Client: A glutamate on a helix of the target, an HTH cro/C1-type domain-containing protein, sits among the binding loops of my nanobody.

The target is: MNNENLSISYNKLWKLLIDRGMKKKELQEASGISAASIAKLGRNGNVTTDILLKICGALHCNISDILEIKR

The starting nanobody is: QLQLVESGGGLVQAGGSLRLSCTASGRADAMGWFRQGPGKEREFVARIYVISGNTYYADSVKGRFTISRDNAKNTLYLQMNSLKSEDTAVYYCAAKTFGISRGEKSSESWGKGTRVTVSS

Backbone model:
């Protein structure tokens, strides 16, 4: 088992939305992810890679643009 | 900036049908229709998001209008059924392109509009 205290942060995603003048609802509508997925992202919860792909497709960005490891 | 060209407007009797088209010069992330009736402010009619395929309608047109898109032709459609006199307006095609680079704002583009007149 990994002994590191690692977690995922989606702060980069929220900053990207702000930079582009987008609201969370517009991301949901454009990407097709559920409101439950938006809520999970908001609390830095675990989402599937399919959800990450939908977000990146809608925002024309890479996974590294929307998440980072918190150490 | 996207160029948007509407077509398909005209004179139609109440209860009739009409299909509007809008061809875009490039790709958009969201496309939609707005309308402005005589002496009124421009109002939302319908929107489609290109990647998800999600559609949204104003309450006044739900069940009568259908928005769709042909990706191969880069063309947006509005099928208008059961037309009413209050649907008389200039219909504008609109497109939104989300920013791609970090810090790039979304942009909006508008067509010149196509006139729809619904007679009784």
């Amino acid at each position: 088992m990994n002994n590191e205290n690692l977690s995922i942060s989606y702060n980069k995603l929220w900053k990207l939305l702000i930079d582009r003048g987008m609201k969370k609802k517009e991301l949901q509508e454009a990407s097709g992810i559920s409101a439950a997925s938006i809520a999970k992202l908001g609390r830095n919860g675990n989402v599937t890679t399919d959800i990450l792909l939908k977000i990146c497709g809608a925002l024309h960005c890479n996974i590294s643009d929307i998440l980072e490891i918190k150490r | 900036q996207l160029q948007l060209v509407e077509s398909g407007g005209g004179l139609v009797q109440a209860g009739g049908s009409l299909r509007l088209s809008c061809t875009a010069s490039g790709r958009a992330d969201a496309m939609g229709w707005f309308r402005q009736g005589p002496g009124k402010e421009r109002e939302f009619v319908a929107r489609i998001y290109v990647i998800s395929g999600n559609t949204y309608y104003a309450d006044s047109v739900k069940g009568r209008f259908t928005i769709s898109r042909d990706n191969a032709k880069n063309t947006l459609y509005l099928q208008m059924n059961s037309l009413k006199s209050e649907d008389t307006a200039v219909y504008y095609c609109a497109a939104k392109t989300f920013g791609i680079s970090r810090g790039e704002k979304s942009s909006e583009s508008w067509g010149k509009g196509t006139r729809v007149t619904v007679s009784s």

How do they meet?

Consultant: That glutamate is E29, numbering sequentially along each chain rather than by an antibody scheme. Binder Y49, S52, N54 and Y56 surround it. Binder K96 pairs with target E26, binder F98 rests on target M22, E26 and A30, and other contacts reach target R20 and H60. Every structure and outcome here is a model's prediction, not a laboratory measurement.

Client: With that nanobody as the parent sequence, what does Y to K at position 49 do?

Consultant: Predicted binding is about the same, so the parent sequence stays. The tyrosine hydrogen-bonds to target E29 and lies against E29 and A30. The mutant docks differently, with lysine touching target G21 and bonding to its backbone, so this says little about lysine in the original pose.

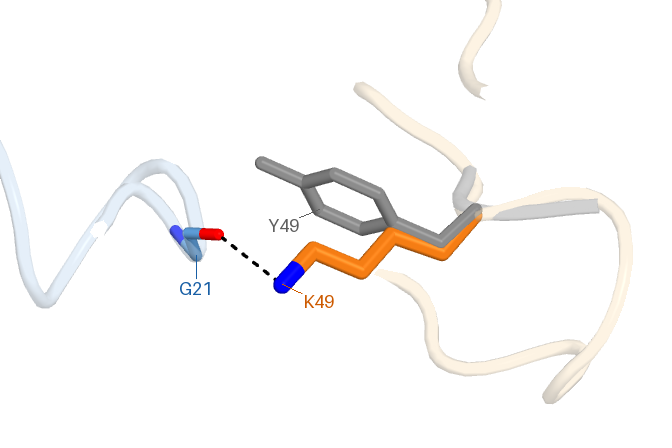
Y to K at position 49 near target G21, with the old binder laid onto the new pose, the old side chain gray, the new one orange and the target blue. These views use one predicted model apiece and draw its polar contacts as dashes; the description keeps to bonds found in a majority of the models.

Client: And I to V at position 100?

Consultant: This is predicted to improve binding, and the mutant becomes the parent sequence. Valine keeps isoleucine's contact with target H60 but loses the backbone hydrogen bond to target R20. The contacts don't explain the gain.

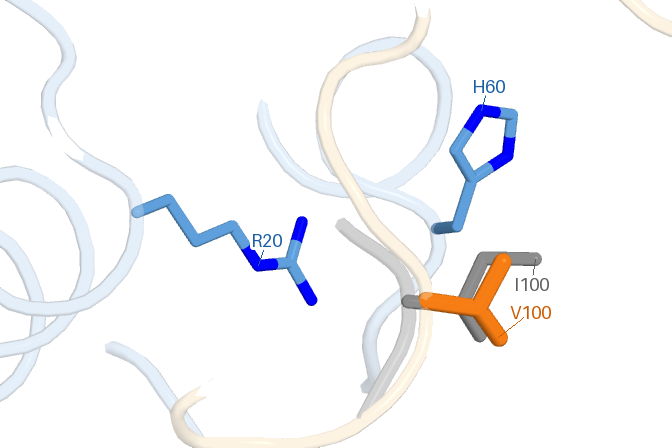
I to V at position 100, with target R20 and H60.

Client: What about F to L at position 98?

Consultant: The mutant is predicted to bind more weakly and is dropped. The phenylalanine ring covers target M22, E26 and A30, whereas with leucine the model cannot place the nanobody reliably.

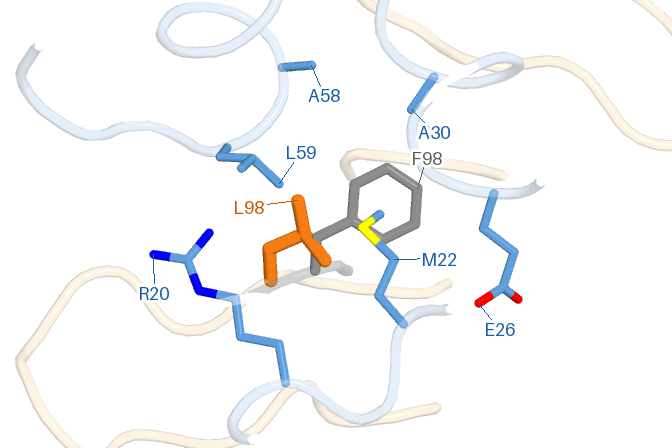
F to L at position 98, with target residues including M22, E26 and A30.

Client: And F to V at position 98?

Consultant: Predicted binding hardly changes, and phenylalanine stays. Of the ring's partners, valine keeps only target M22. Since this smaller side chain is tolerated, losing the ring cannot by itself explain the leucine result.

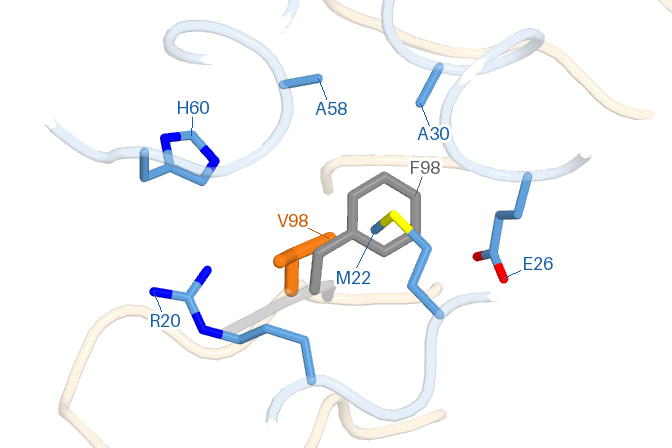
F to V at position 98, near target M22, E26 and A30.

Client: How does K to Y at position 96 fare?

Consultant: It is predicted to impair binding severely. Lysine makes a salt bridge with target E26, and the mutant has no dependable pose. Losing the positive charge probably hurts, and a bulky ring may be hard to accommodate too.

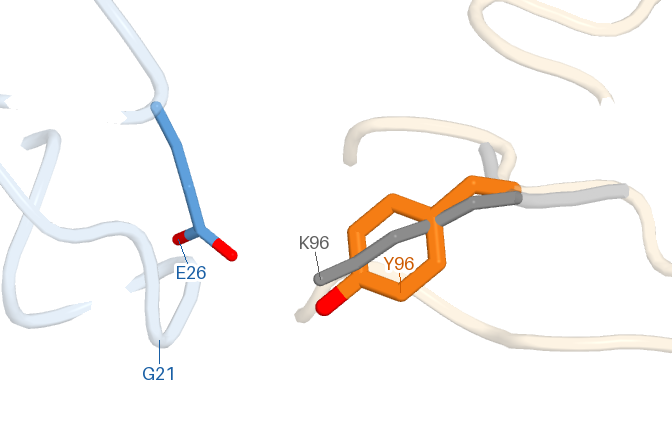
K to Y at position 96, with target G21 and E26.

Client: What happens with S to V at position 52?

Consultant: The mutant is less likely to bind, by the model. Serine hydrogen-bonds to the backbone of target E29 and A30 and touches S31. Valine only rests against A30 and S31, and binder N54 also loses its bond to target E29. This exposed backbone seems to suit a small hydroxyl side chain.

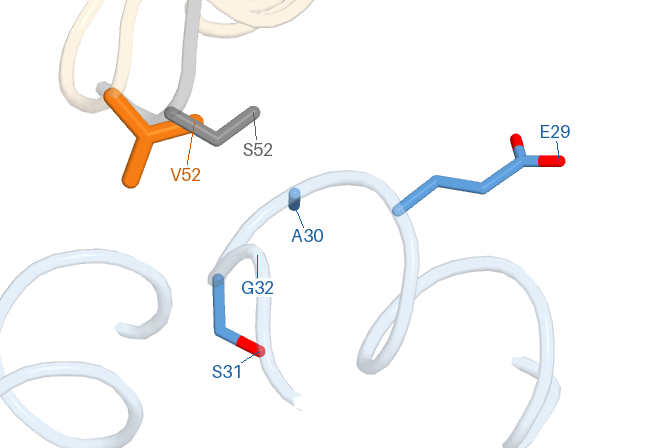
S to V at position 52, with target E29, A30, S31 and G32.

Client: And Y to N at position 49?

Consultant: This mutant is predicted to bind far more weakly. Tyrosine's hold on target E29 and A30 gives way to an uncertain pose. Asparagine can form hydrogen bonds, but probably lacks the reach and broad surface needed to stand in for it.

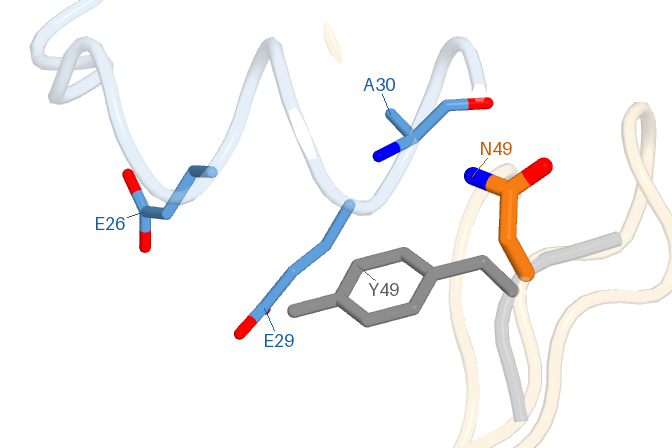
Y to N at position 49, with target E26, E29 and A30.

Client: What does D to I at position 29 of the binder do?

Consultant: It is predicted to impair binding. Aspartate touches and hydrogen-bonds to target H60, while isoleucine only grazes target A30, A58 and H60. Binder F98 also shifts from target E26 and A30 toward R20 and L59, and binder G99 loses its bond to R20. The polar link to the histidine may help hold the loops in place.

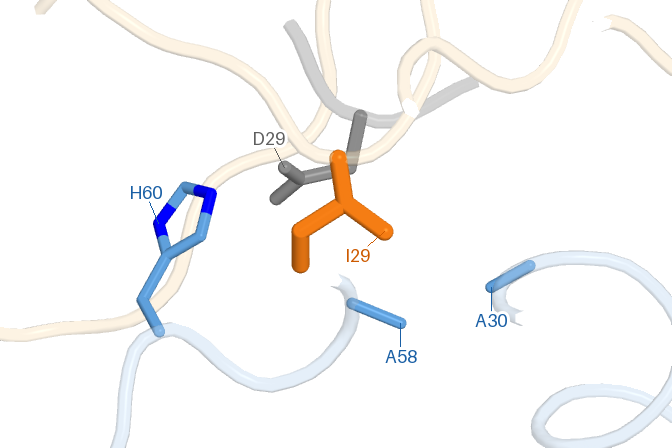
D to I at position 29, with target A30, A58 and H60.

Client: How about N to H at position 54?

Consultant: The mutant is predicted to bind more weakly. Asparagine hydrogen-bonds to the backbone of target E29, but histidine merely brushes target E29 and G32, and binder S52 loses contact with target S31. The ring apparently cannot reproduce the amide's bonding geometry.

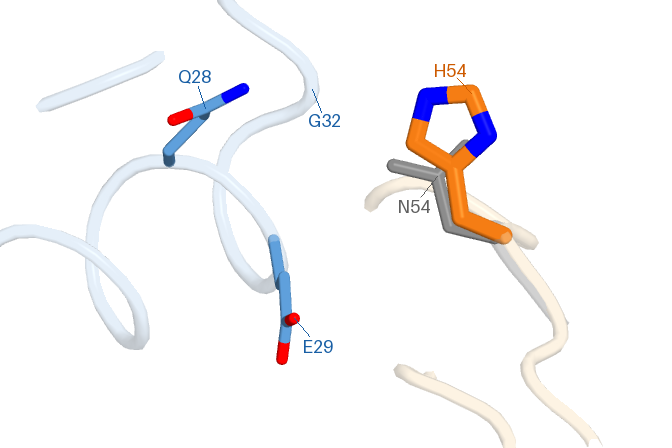
N to H at position 54, with target Q28, E29 and G32.

Client: And K to N at position 96?

Consultant: By the model, this mutant is less likely to bind. The salt bridge to target E26 disappears, and asparagine finds no lasting partner. With both a large and a small neutral residue doing worse, lysine's charge and reach look important.

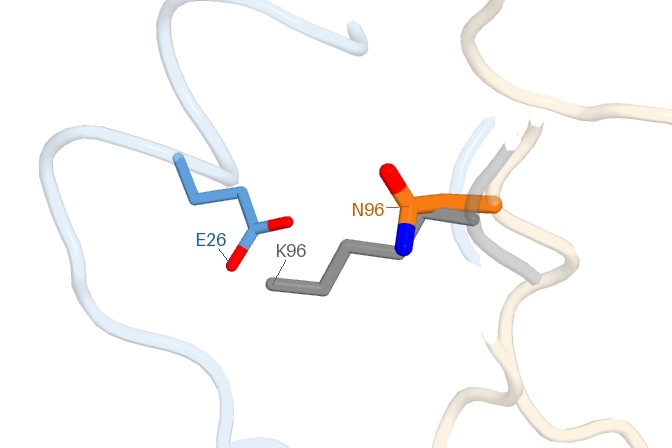
K to N at position 96, with target E26.

Client: What about I to Y at position 51?

Consultant: This mutant is predicted to bind far more tightly and becomes the parent sequence, carrying V100 with it. Isoleucine only skims target A30, G57 and A58, whereas tyrosine settles against target K54, G57 and A58. Glycine and alanine leave a flat patch on a helix, and the longer aromatic side chain plausibly reaches and covers it.

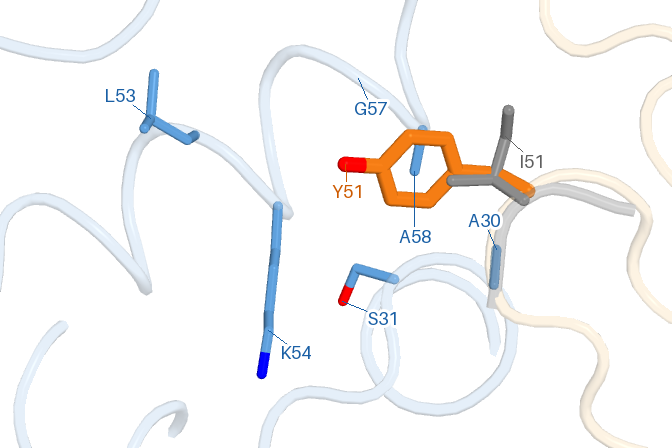
I to Y at position 51, with target residues including K54, G57 and A58.

Client: What comes of K to E at position 105?

Consultant: Predicted binding is essentially unchanged, so lysine stays. In the current parent sequence it makes only glancing contact with target D19 and R20, as does glutamate. That loose association may be why reversing the charge matters so little.

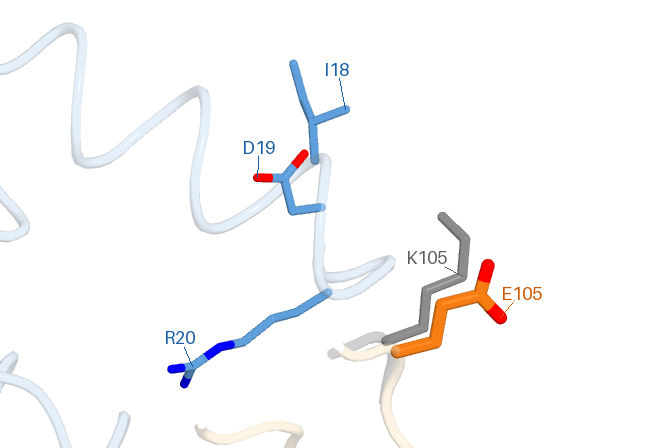
K to E at position 105, with target I18, D19 and R20.

Client: And S to Y at position 52?

Consultant: The replacement is predicted to impair binding. Tyrosine gives up serine's bonds to target E29 and A30, bonding instead to the backbone of target L53 and K54 and lying against S31, K54, G57 and A58. Binder R47, N54 and Y56 gain polar contacts, but binder Y51 loses target K54 and A58, and binder F98 loses target E26. The neighbouring tyrosines seem to compete for one patch.

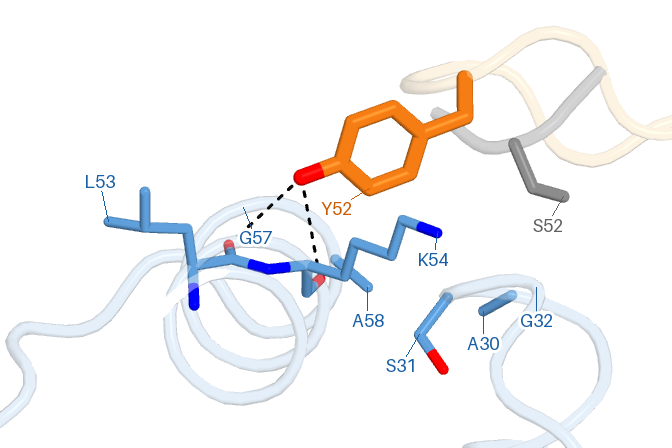
S to Y at position 52, near target S31, L53, K54, G57 and A58.

Client: How does G to K at position 99 do?

Consultant: The mutant is about as likely to bind, by the model, and is not kept. Glycine's backbone bond to target R20 is exchanged for lysine lying along target R20 and H60, while binder R27 and V100 lose their contacts with H60. The gains and losses may cancel.

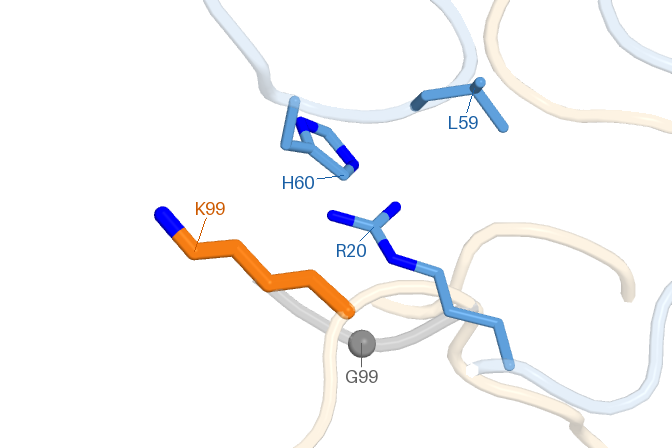
G to K at position 99, with target R20, L59 and H60.

Client: What about Y to W at position 49?

Consultant: It is predicted to impair binding greatly. Like tyrosine, tryptophan hydrogen-bonds to target E29 and touches E29 and A30, and it adds E26. Binder R47 and Y56 gain bonds to E29 too. However, binder Y51 loses target K54, binder S52 its bond to E29, and binder R27 its bond to target H60. The larger ring may unseat these residues, though the contacts hardly account for so large a drop.

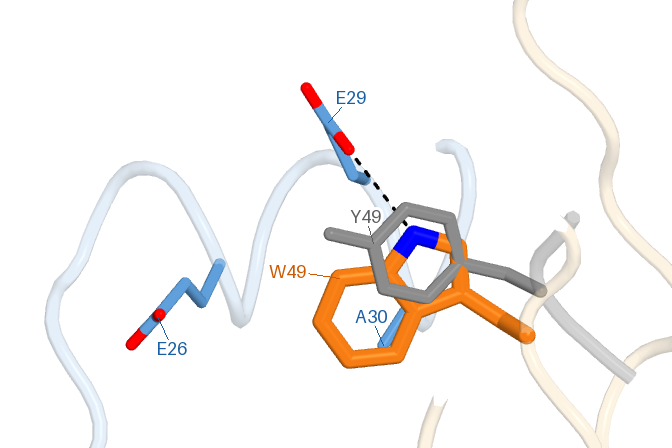
Y to W at position 49, with target E26, E29 and A30.

Client: And Y to R at position 56?

Consultant: Predicted binding stays level, so tyrosine remains. Its contact with target E29 becomes a salt bridge, and binder R47 gains one there as well. But the new arginine sits near positively charged target K25, and binder S106 loses its backbone-to-backbone bond with target R20, which may offset the benefit.

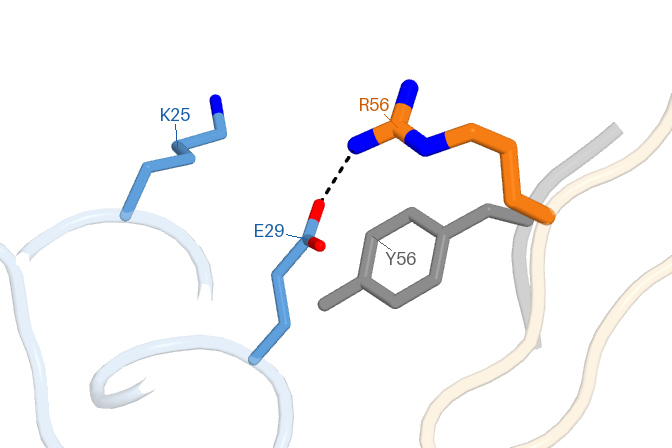
Y to R at position 56, with target K25 and E29.

Client: What does R to V at position 102 do?

Consultant: The model sees little difference in binding, and the parent sequence stands. Arginine scarcely reaches target L16 and D19, and valine has no consistent contact, suggesting a peripheral position.

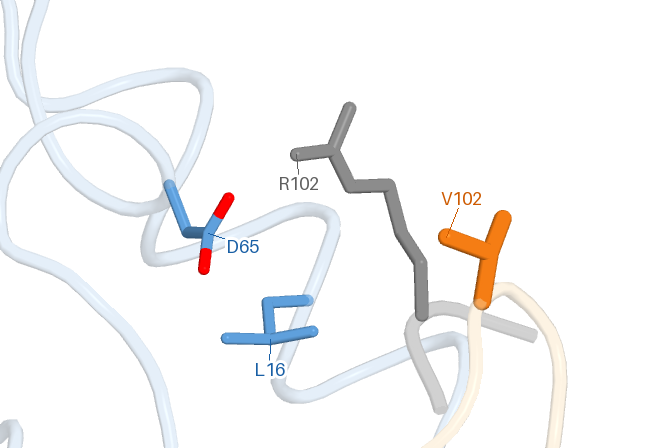
R to V at position 102, with target L16 and D65.

Client: How about E to R at position 104?

Consultant: The mutant is predicted to bind about as tightly and is not carried forward. Either residue only brushes target D19 and R20, so neither charge appears to find a firm partner.

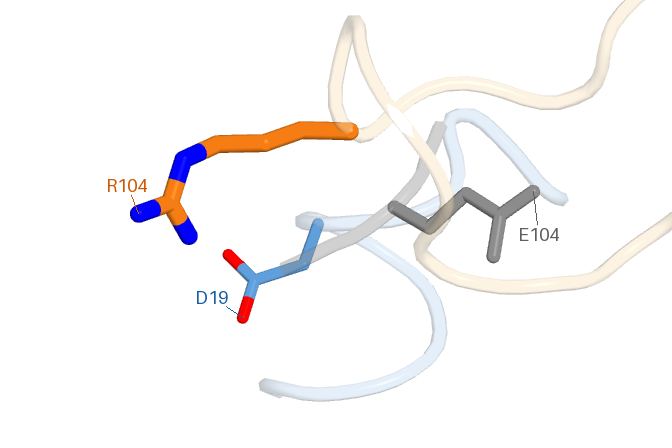
E to R at position 104, with target D19.

Client: And Y to L at position 49?

Consultant: This mutant is far less likely to bind, by the model, and no reliable pose emerges. Leucine offers neither tyrosine's hydroxyl for target E29 nor its flat ring against E29 and A30. Hydrophobic bulk alone seems insufficient.

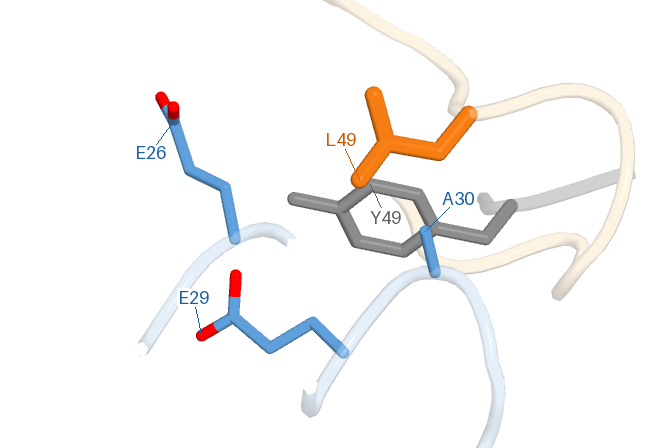
Y to L at position 49, with target E26, E29 and A30.

Client: Which design comes out best overall?

Consultant: The one with I to V at position 100 and I to Y at position 51. It is predicted to bind far more tightly than the starting nanobody, with moderate confidence in the modelled interface.

Its sequence is: QLQLVESGGGLVQAGGSLRLSCTASGRADAMGWFRQGPGKEREFVARIYVYSGNTYYADSVKGRFTISRDNAKNTLYLQMNSLKSEDTAVYYCAAKTFGVSRGEKSSESWGKGTRVTVSS

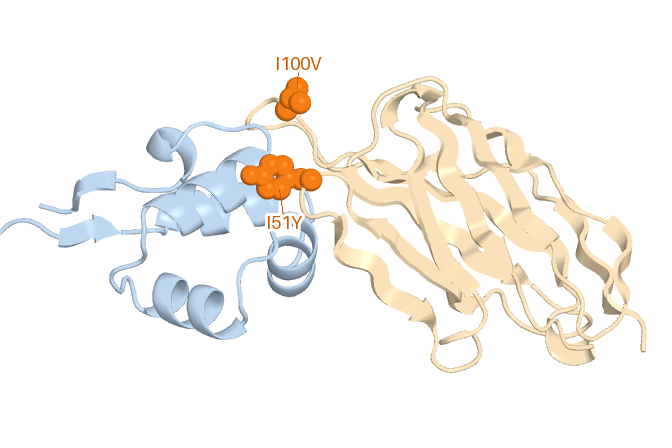
The whole final complex, with the target pale blue, the binder pale orange and the changed side chains, Y51 and V100, as orange spheres.

Client: So what does this target want from a binder?

Consultant: The predictions favor tyrosine at binder position 51, covering target K54, G57 and A58, and tyrosine at 49, bonding to target E29. They favor small polar residues, S52 and N54, against the target backbone around E29 and A30, along with lysine at 96 for target E26 and aspartate at 29 for target H60. Beside that histidine, valine is preferred to isoleucine at 100. At 98, phenylalanine or valine can rest on target M22, but leucine does worse.

They disfavor removing the charge at 96, making 29 hydrophobic, enlarging 52 or 54, and putting asparagine, leucine or tryptophan at 49, where lysine breaks even in a different pose. Charge changes at 56, 99, 102, 104 and 105 bring no clear predicted gain. Be wary of extra bulk that makes new contacts at the expense of a neighbour's.